# Mutations in an antibody Fv against a Sphingobacterium nuclear transport factor 2 family protein

The Fv covered a surface of the target, a nuclear transport factor 2 family protein from Sphingobacterium, made of β-strands, neighbouring loops and a few helical residues. Hydrophobic and charged side chains lay close together across this site. All structures and effects on binding were computed, and none was measured.

Target sequence: MKDQIFKLEKAYWTGMENHDLETVTNLTYFPCVLASKNGPRIMTEDDFKKVFEQAEGMEMKVNKIDDVKFHNASDEVAVIAYRIELMHKVKGEEVISKCACSSTWLKIENTWKCIQHAEADIELE

Starting Fv: VH: EVQLVESGGGLVQPDGSLRLSCAVSGYSIDDKHSWNWIRQTPGKGLEWVASVNSKGETFYNPSVKGRITISRDGSKNTFYLQMNSLRAEDTAVYYCAKLPLISSSSPEDVWGQGTLVTVSS VL: DIQLTQSPSSLSASVGDRVTITCRASKSLIFGWFSYLNWYQQKPGRAPKLLIYAGSTLQSGVPSRFSGSGSGTHFTLTISSLQPEDFATYYCQQIFSDTLTFGQGTKVEIK

Modelled complex:
């Protein structure tokens, strides 16, 4: 189960990297609960599509994911947490950032969907 | 300590030209950051003019396109603003600035003292 | 061009007051988990100084009474207890696009 959920989490990030709205939407249960330093949000599919379209042209790349923690609350509910290092381009420059992330996955009709995602900035050493 | 020092400001006639310089010390302009010119009309708000990055790519406010050019000289650790066809609306204090990139490991802003450009009537 | 509109344009406040300044963007400044908005403070005759970057991250050396928050196109700068040195003009700035823009500024004056 851990390997399966981690593959889904990576597929989600790959979809974000490639601006693949279809893949990311198919992995998400809407409305999805988000939490970050930008505050808590409940995102509908329409809200998500608008944000995704407005970010057209933004470049972001996943450099690595590590320190993976996993908890299966049931056969249908899984929670994963990890560190992620991202590369962004800002005014042509590559900028590295690190976050701690968590996601909750729910099995709905034999398909896993992300129902909640949270992130916190990590201090750089 | 990182310092940015503007020079080259002054009084200029309409349709004239002026070149501003920003001398950088304590940091290499070849290192990752955005190198910027920002201007401020007396008593008014900030307006970004132009940027150059460590790779020499340039970015301009559409309002100054075709009249203003940003450039850099890594051997002098200096970047420049060439202003041509100057108009009254170009009268401002011009700041050079090293501005932070999002989520950088060293998010520090450094500004020069500002240099006044006055376009006389 | 991404337009930034600050509200209010000016305000009068007393030492100890809570002050809130808003910045509205014509386009969402959030992609993924990152906010592409900064806040600057400027005192008369001085260059601006960064207070908040990435929407809500406090710059080193900036007092904890300053905070930033945001939601897509709506961002706030809050000063929880205004001090005498906080009377200044505040600007939001976006770095989402290749063309930077600043808000028009909010002047905070002593009452």
């Amino acid at each position: 189960m851990k390997d399966q959920i981690f593959k889904l989490e990576k597929a989600y990030w790959t979809g974000m990297e490639n601006h693949d709205l279809e893949t990311v939407t198919n992995l998400t249960y809407f409305p999805c609960v988000l939490a970050s330093k930008n505050g808590p949000r409940i995102m509908t599919e329409d809200d998500f599509k608008k944000v995704f379209e407005q970010a057209e042209g933004m470049e972001m790349k996943v450099n690595k994911i590590d320190d993976v923690k996993f908890h299966n609350a049931s056969d249908e509910v899984a929670v994963i947490a990890y560190r992620i290092e991202l590369m962004h381009k800002v005014k042509g420059e590559e900028v590295i950032s690190k976050c701690a992330c968590s996601s909750t996955w729910l099995k709905i009709e034999n398909t896993w969907k992300c129902i909640q995602h949270a992130e916190a900035d990590i201090e750089l050493e | 300590e990182v310092q940015l020092v503007e020079s080259g400001g002054g009084l200029v006639q309409p349709d004239g030209s002026l070149r501003l310089s920003c001398a950088v010390s304590g940091y290499s302009i070849d290192d990752k950051h955005s190198w910027n010119w920002i201007r401020q009309t007396p008593g008014k708000g900030l307006e970004w003019v132009a940027s150059v990055n460590s790779k020499g790519e340039t970015f301009y406010n559409p309002s100054v396109k075709g009249r203003i050019t940003i450039s850099r000289d890594g051997s002098k650790n200096t970047f420049y603003l060439q202003m041509n066809s100057l108009r009254a609306e170009d009268t401002a204090v011009y700041y050079c600035a090293k501005l932070p990139l999002i989520s950088s490991s060293s998010p520090e802003d450094v500004w020069g003292q500002g240099t006044l450009v006055t376009v006389s009537s | 061009d991404i337009q930034l509109t600050q509200s209010p344009s000016s305000l009068s406040a007393s030492v100890g007051d809570r002050v809130t300044i808003t910045c509205r963007a014509s386009k969402s400044l959030i992609f993924g988990w990152f906010s592409y908005l900064n806040w600057y403070q400027q005192k008369p005759g001085r260059a601006p100084k960064l207070l908040i970057y990435a929407g809500s991250t406090l710059q080193s050396g900036v007092p904890s009474r300053f905070s930033g928050s945001g939601s897509g196109t709506h961002f706030t700068l809050t000063i929880s207890s205004l001090q005498p040195e906080d009377f200044a003009t505040y600007y939001c700035q976006q770095i989402f696009s290749d063309t930077l823009t600043f808000g028009q500024g909010t002047k905070v004056e002593i009452k």

Antibody residues carry the prefix VH or VL and are numbered sequentially along each chain; residues without a prefix belong to the target. Initially, CDR-L1 spanned a patch including W13, N38, Q54, M58, H88 and E119, while the VH loops and CDR-L3 surrounded the turn from V90 to V95. Each design was made from and compared with the reference, the best design up to that point.

## Design 1: VH S104->G / VL Y36->N

VH S104 in CDR-H3 grazed L124, and VL Y36 in CDR-L1 rested against M58. The design was predicted to bind far more weakly. No reliable complex emerged, so loss of the aromatic contact with methionine and a more flexible CDR-H3 both remained possible causes.

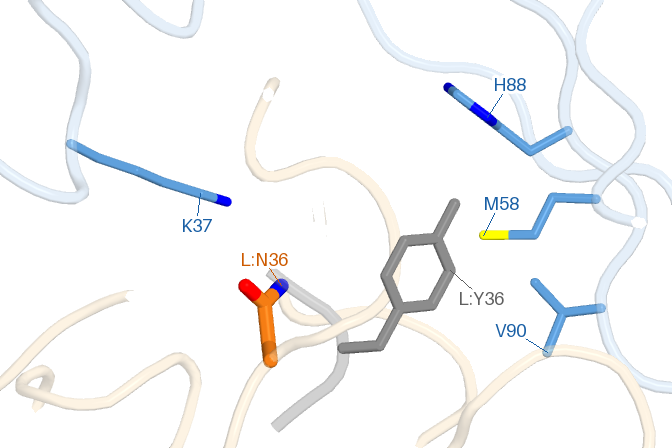
VL Y36->N near M58, H88 and V90, with the old side chain gray, the new one orange and target residues blue. Only one of the repeated predictions is pictured each time, with dashes for its possible hydrogen bonds; the text goes by what most predictions agree on, which may be fewer bonds.

## Design 2: VH I102->F / VH S103->N

In CDR-H3, VH I102 lay against V90, and VH S103 skimmed V95, I96 and S97. Predicted affinity was essentially unchanged, and the reference was kept. The phenylalanine reached H88 as well as V90, while the asparagine stayed marginal, suggesting little benefit from added bulk here.

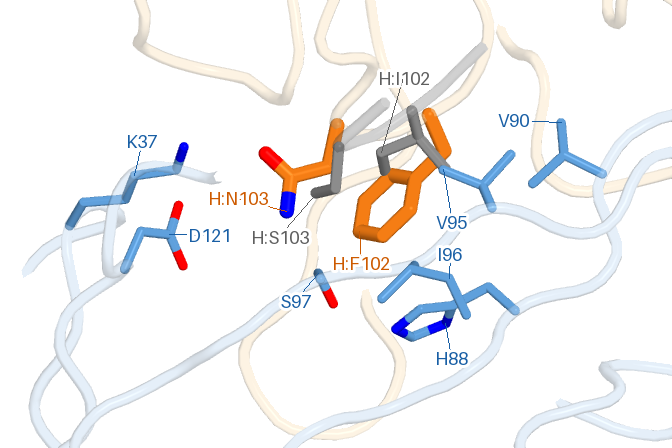
VH I102->F / VH S103->N beside H88, V90, V95, I96 and S97.

## Design 3: VL S35->I / VL Y36->N

VL S35 made slight contact with N38, next to the packing of VL Y36 against M58. A large predicted loss followed. The Fv could not be placed with confidence. The recurrence of VL Y36->N cast suspicion on removal of the ring, although that mutation was not tested alone.

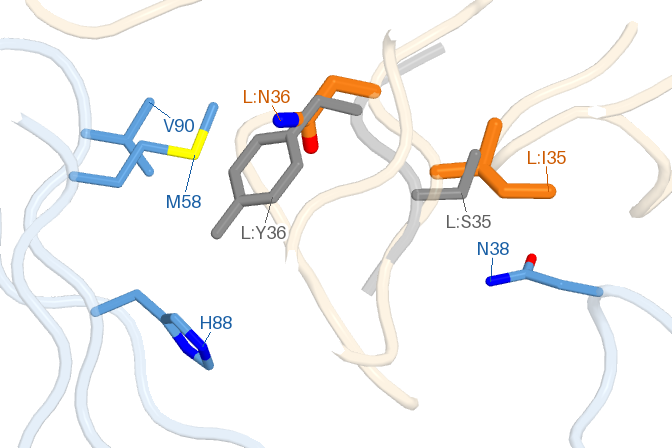
VL S35->I / VL Y36->N near N38, M58, H88 and V90.

## Design 4: VL G32->E / VL S35->P

VL G32 had no persistent target contact, and VL S35 brushed N38. Predicted affinity decreased sharply. There was no dependable structure to interpret, but removing a glycine and adding a proline both restrict the backbone and may have distorted CDR-L1.

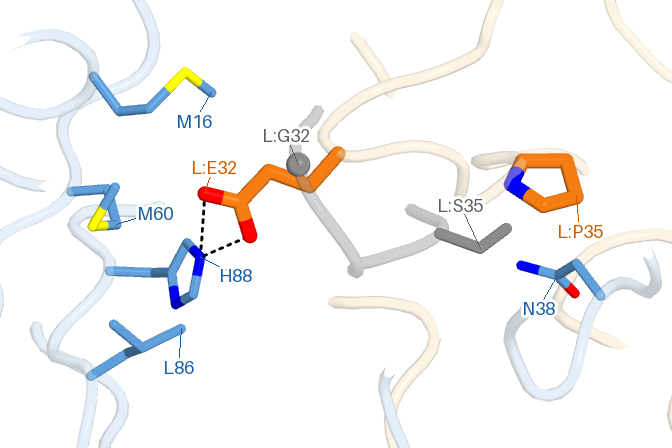
VL G32->E / VL S35->P near N38, M60, L86 and H88.

## Design 5: VH H33->G / VH S34->L

In CDR-H1, VH H33 only just reached E93, as VH S34 did K91. This design was predicted to bind more tightly and became the reference. The leucine packed against K91, while the glycine remained peripheral. VL I95 also gained contact with V90 and K91, and VH K55 hydrogen-bonded to the G92 backbone. Covering the hydrocarbon stem of K91 plausibly helped, though the glycine could also have contributed by letting the loop adjust.

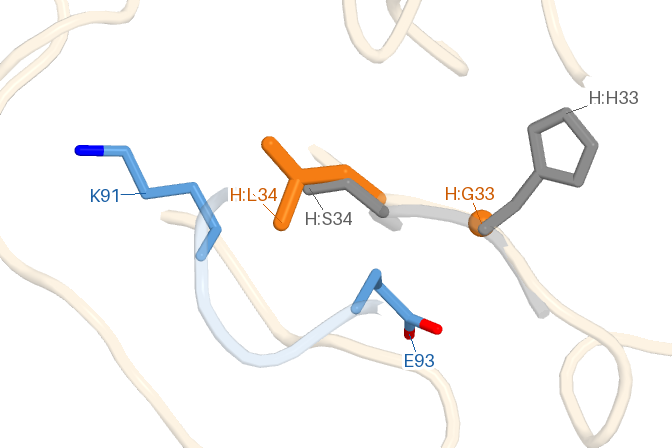
VH H33->G / VH S34->L beside K91 and E93.

## Design 6: VL K27->I / VL F34->S

In the new reference, VL K27 lightly touched Q54, and VL F34 lay against H88 and S97. The pair was predicted to be roughly neutral and was not retained. The isoleucine packed against Q54, whereas the serine merely grazed N38 and H88, so the two effects may have cancelled.

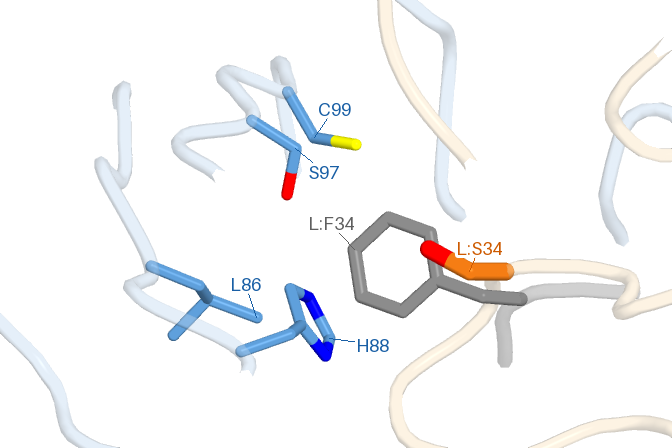
VL F34->S near L86, H88, S97 and C99.

## Design 7: VL S97->P / VL D98->N

Both CDR-L3 residues formed hydrogen bonds to K91 through their backbones. The result was a predicted loss. Both bonds disappeared, although the proline met M58 and VL F31 reached M16 and V51. Proline lacks an amide hydrogen and constrains the chain, which may have spoiled the loop's fit around K91.

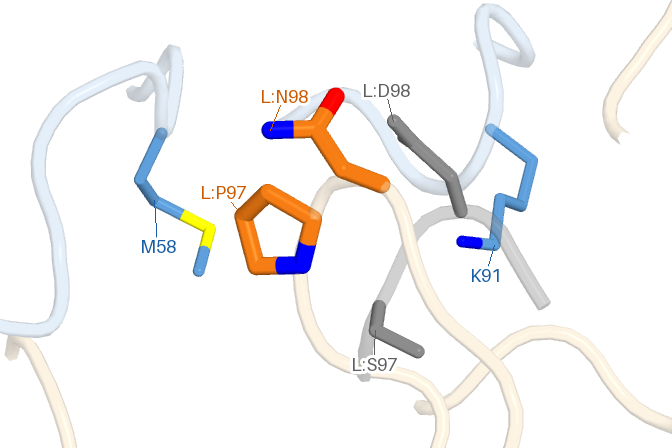
VL S97->P / VL D98->N beside M58 and K91.

## Design 8: VL W33->D / VL S97->Y

VL W33 in CDR-L1 rested on E119, and the VL S97 backbone bonded to K91. Predicted affinity decreased. The tyrosine preserved the backbone bond. The aspartate hydrogen-bonded to S36 but sat close to E119 and D121, and VL F31 lost M60. Charge repulsion and the missing aromatic surface were likely causes.

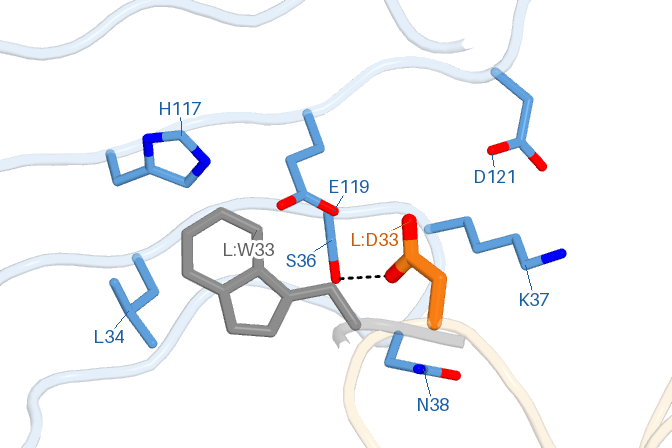
VL W33->D near S36, H117, E119 and D121.

## Design 9: VL Y36->Q / VL S97->K

VL Y36 contacted M58 and hydrogen-bonded to H88, while VL S97 held K91 through its backbone. The Fv was predicted to bind much more weakly. The glutamine made no lasting contact. The lysine kept the K91 bond and added contacts with M58 and the Q54 and E56 backbones. These gains, and others in CDR-L1, apparently could not make up for the tyrosine.

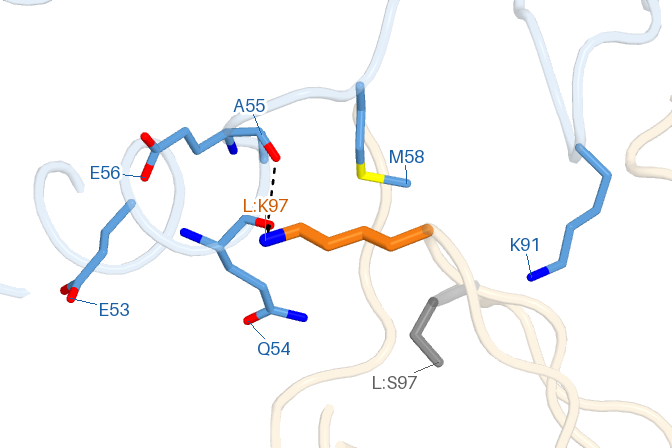
VL S97->K near Q54, E56, M58 and K91.

## Design 10: VL S56->A / VL L100->N

VL S56 in CDR-L2 skimmed K37, and VL L100 in CDR-L3 packed against K91. Predicted binding hardly changed, leaving the reference in place. The alanine settled against K37 and the asparagine hydrogen-bonded to K91, but VL I95 lost V90 and K91, suggesting an even trade.

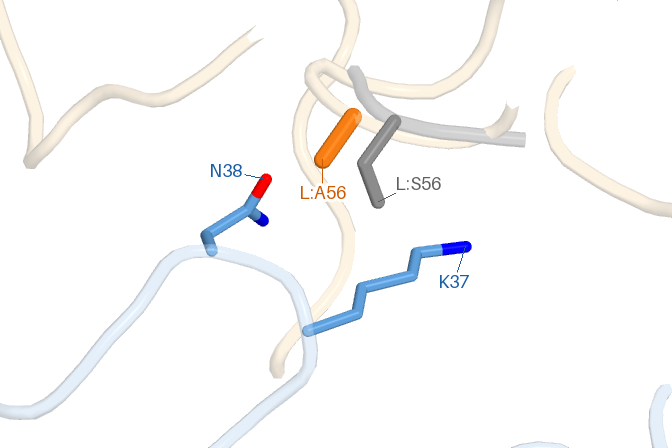
VL S56->A beside K37 and N38.

## Design 11: VL W33->F / VL L100->D

VL W33 lay against E119, and VL L100 against K91. Predicted affinity increased, and both mutations entered the reference. The phenylalanine contacted W13, H117 and E119, and the aspartate formed a salt bridge with K91. VH W48 and VH S51 also closed on K91 and VL K27 bonded to the Q54 backbone, while the VH K55 and VL I95 contacts from design 5 were lost. Charge pairing, a better fit of the smaller ring, or both could explain the result.

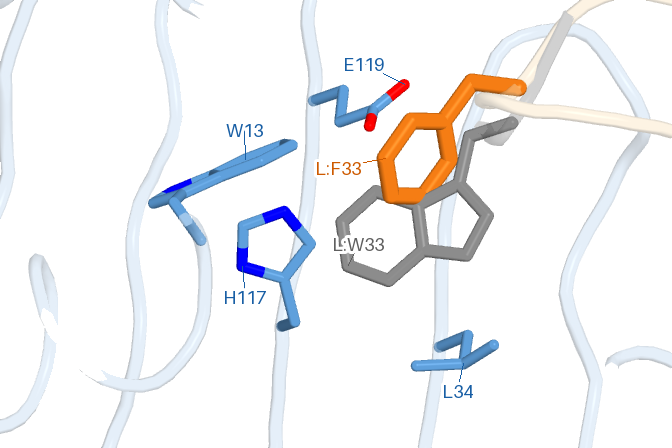
VL W33->F near W13, H117 and E119.

## Design 12: VH F59->Y / VL F96->L

VH F59 in CDR-H2 flanked K91, and VL F96 in CDR-L3 touched M58. The design was predicted to bind about as tightly as the reference and was set aside. Both contacts persisted, and the tyrosine added a hydrogen bond to the K91 backbone. Loss of a bond between VH S103 and the I96 backbone may have offset it.

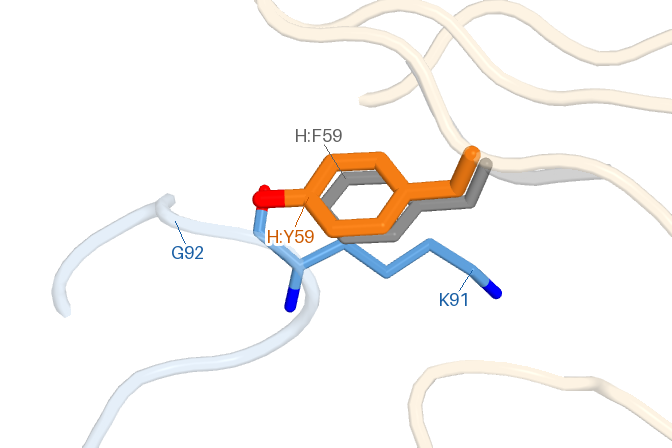
VH F59->Y beside K91 and G92.

## Design 13: VH F59->Y / VL I30->Y

VH F59 packed against K91, while VL I30 in CDR-L1 only brushed R41. The pair gave a predicted gain and was carried forward. VH Y59 again bonded to the K91 backbone, and VL Y30 lay against N38 and hydrogen-bonded to E119. The backbones of VL G32 and VL G72 gained bonds to S97 and N38, respectively. Comparison with design 12 suggested that the reach and hydroxyl of VL Y30 mattered, although neither mutation was tested alone.

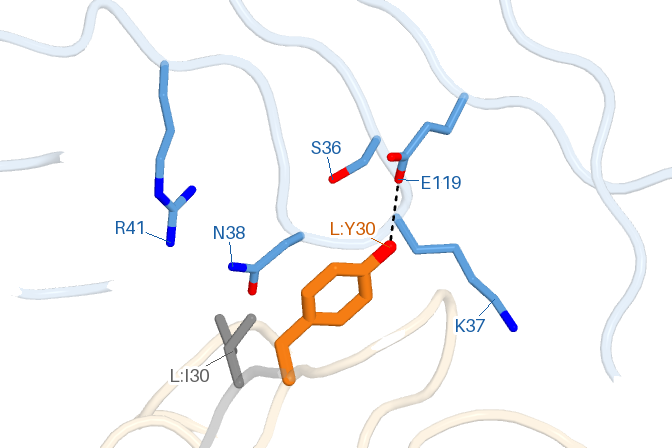
VL I30->Y near N38, R41 and E119.

## Design 14: VH K55->T / VL G32->N

VH K55 in CDR-H2 grazed G92 and E93, and the VL G32 backbone hydrogen-bonded to H88 and S97. Weaker binding was predicted. The threonine stayed marginal. The asparagine packed against M60, L86 and H88 and kept the S97 bond, but the H88 bond vanished and VL Y36 left M58. A side chain here may have displaced CDR-L1.

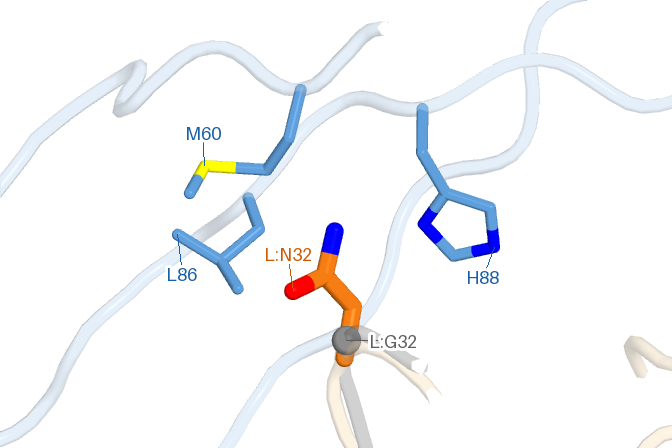
VL G32->N beside M60, L86 and H88.

## Design 15: VL G32->K / VL S56->H

VL G32 bonded to H88 and S97, and VL S56 sat at the edge of K37. Predicted affinity fell. The histidine remained peripheral. The lysine reached W13 and M16 and retained the H88 bond, but the S97 bond was lost, as was the contact of VL F31 with E59. Extra packing again seemed a poor exchange for the close approach that glycine allowed.

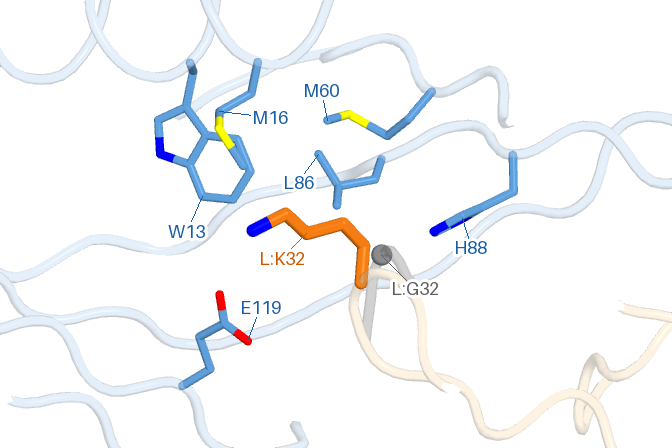
VL G32->K near W13, M16 and H88.

## Design 16: VH I102->P / VH S104->I

VH I102 now touched V90 and V95 only lightly, and VH S104 had no stable contact. No appreciable change in affinity was predicted, and the reference stood. The proline packed against V90 and the isoleucine against L124, while VL Y36 shifted from M58 to V90. As in design 2, more hydrophobic contact from CDR-H3 appeared to offer little net benefit.

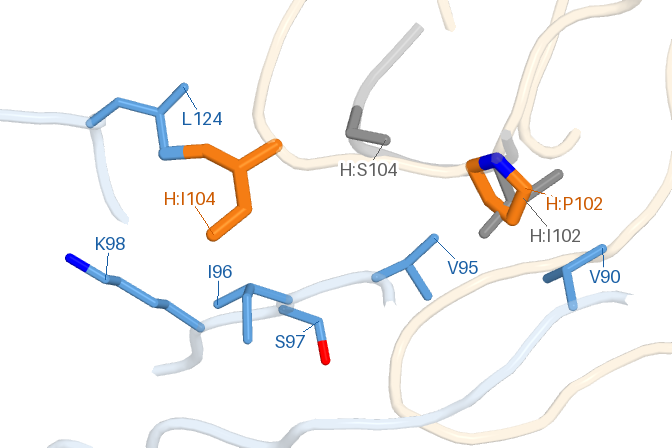
VH I102->P / VH S104->I near V90, V95 and L124.

## The resulting Fv and the target's preferences

Design 13 was the best overall and was predicted to bind far more tightly than the starting Fv. It carried VH H33->G / VH S34->L / VH F59->Y and VL I30->Y / VL W33->F / VL L100->D.

Final Fv: VH: EVQLVESGGGLVQPDGSLRLSCAVSGYSIDDKGLWNWIRQTPGKGLEWVASVNSKGETYYNPSVKGRITISRDGSKNTFYLQMNSLRAEDTAVYYCAKLPLISSSSPEDVWGQGTLVTVSS VL: DIQLTQSPSSLSASVGDRVTITCRASKSLYFGFFSYLNWYQQKPGRAPKLLIYAGSTLQSGVPSRFSGSGSGTHFTLTISSLQPEDFATYYCQQIFSDTDTFGQGTKVEIK

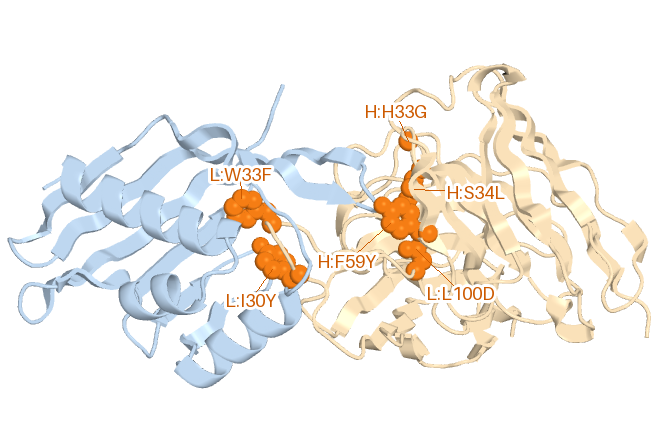
The final complex, with the target pale blue, the Fv pale orange and side chains that differ from the start as orange spheres.

The predictions favored two anchoring regions, although paired mutations left individual contributions uncertain. At the target's turn, K91 was best enclosed by hydrophobic and aromatic side chains (VH L34, VH W48 and VH Y59), with a carboxylate at VL 100 to meet its charge. VH N53 and VH S54 supplied hydrogen bonds to the K91 backbone and E93, respectively.

In CDR-L1, the predictions favored aromatic residues around a glycine. VL Y30 bridged N38 and E119, VL F31 and VL Y36 covered M58, and VL F33 lay among W13, I84, L86, C99 and C101. VL G32 let the backbone approach H88 and S97.

Every design replacing VL G32, VL S35, VL Y36 or VL S97 showed a predicted loss, as did the one placing an acid at VL 33 near E119 and D121. The predictions therefore favored avoiding those changes, and gave little reason to add bulk at VH 102 to 104.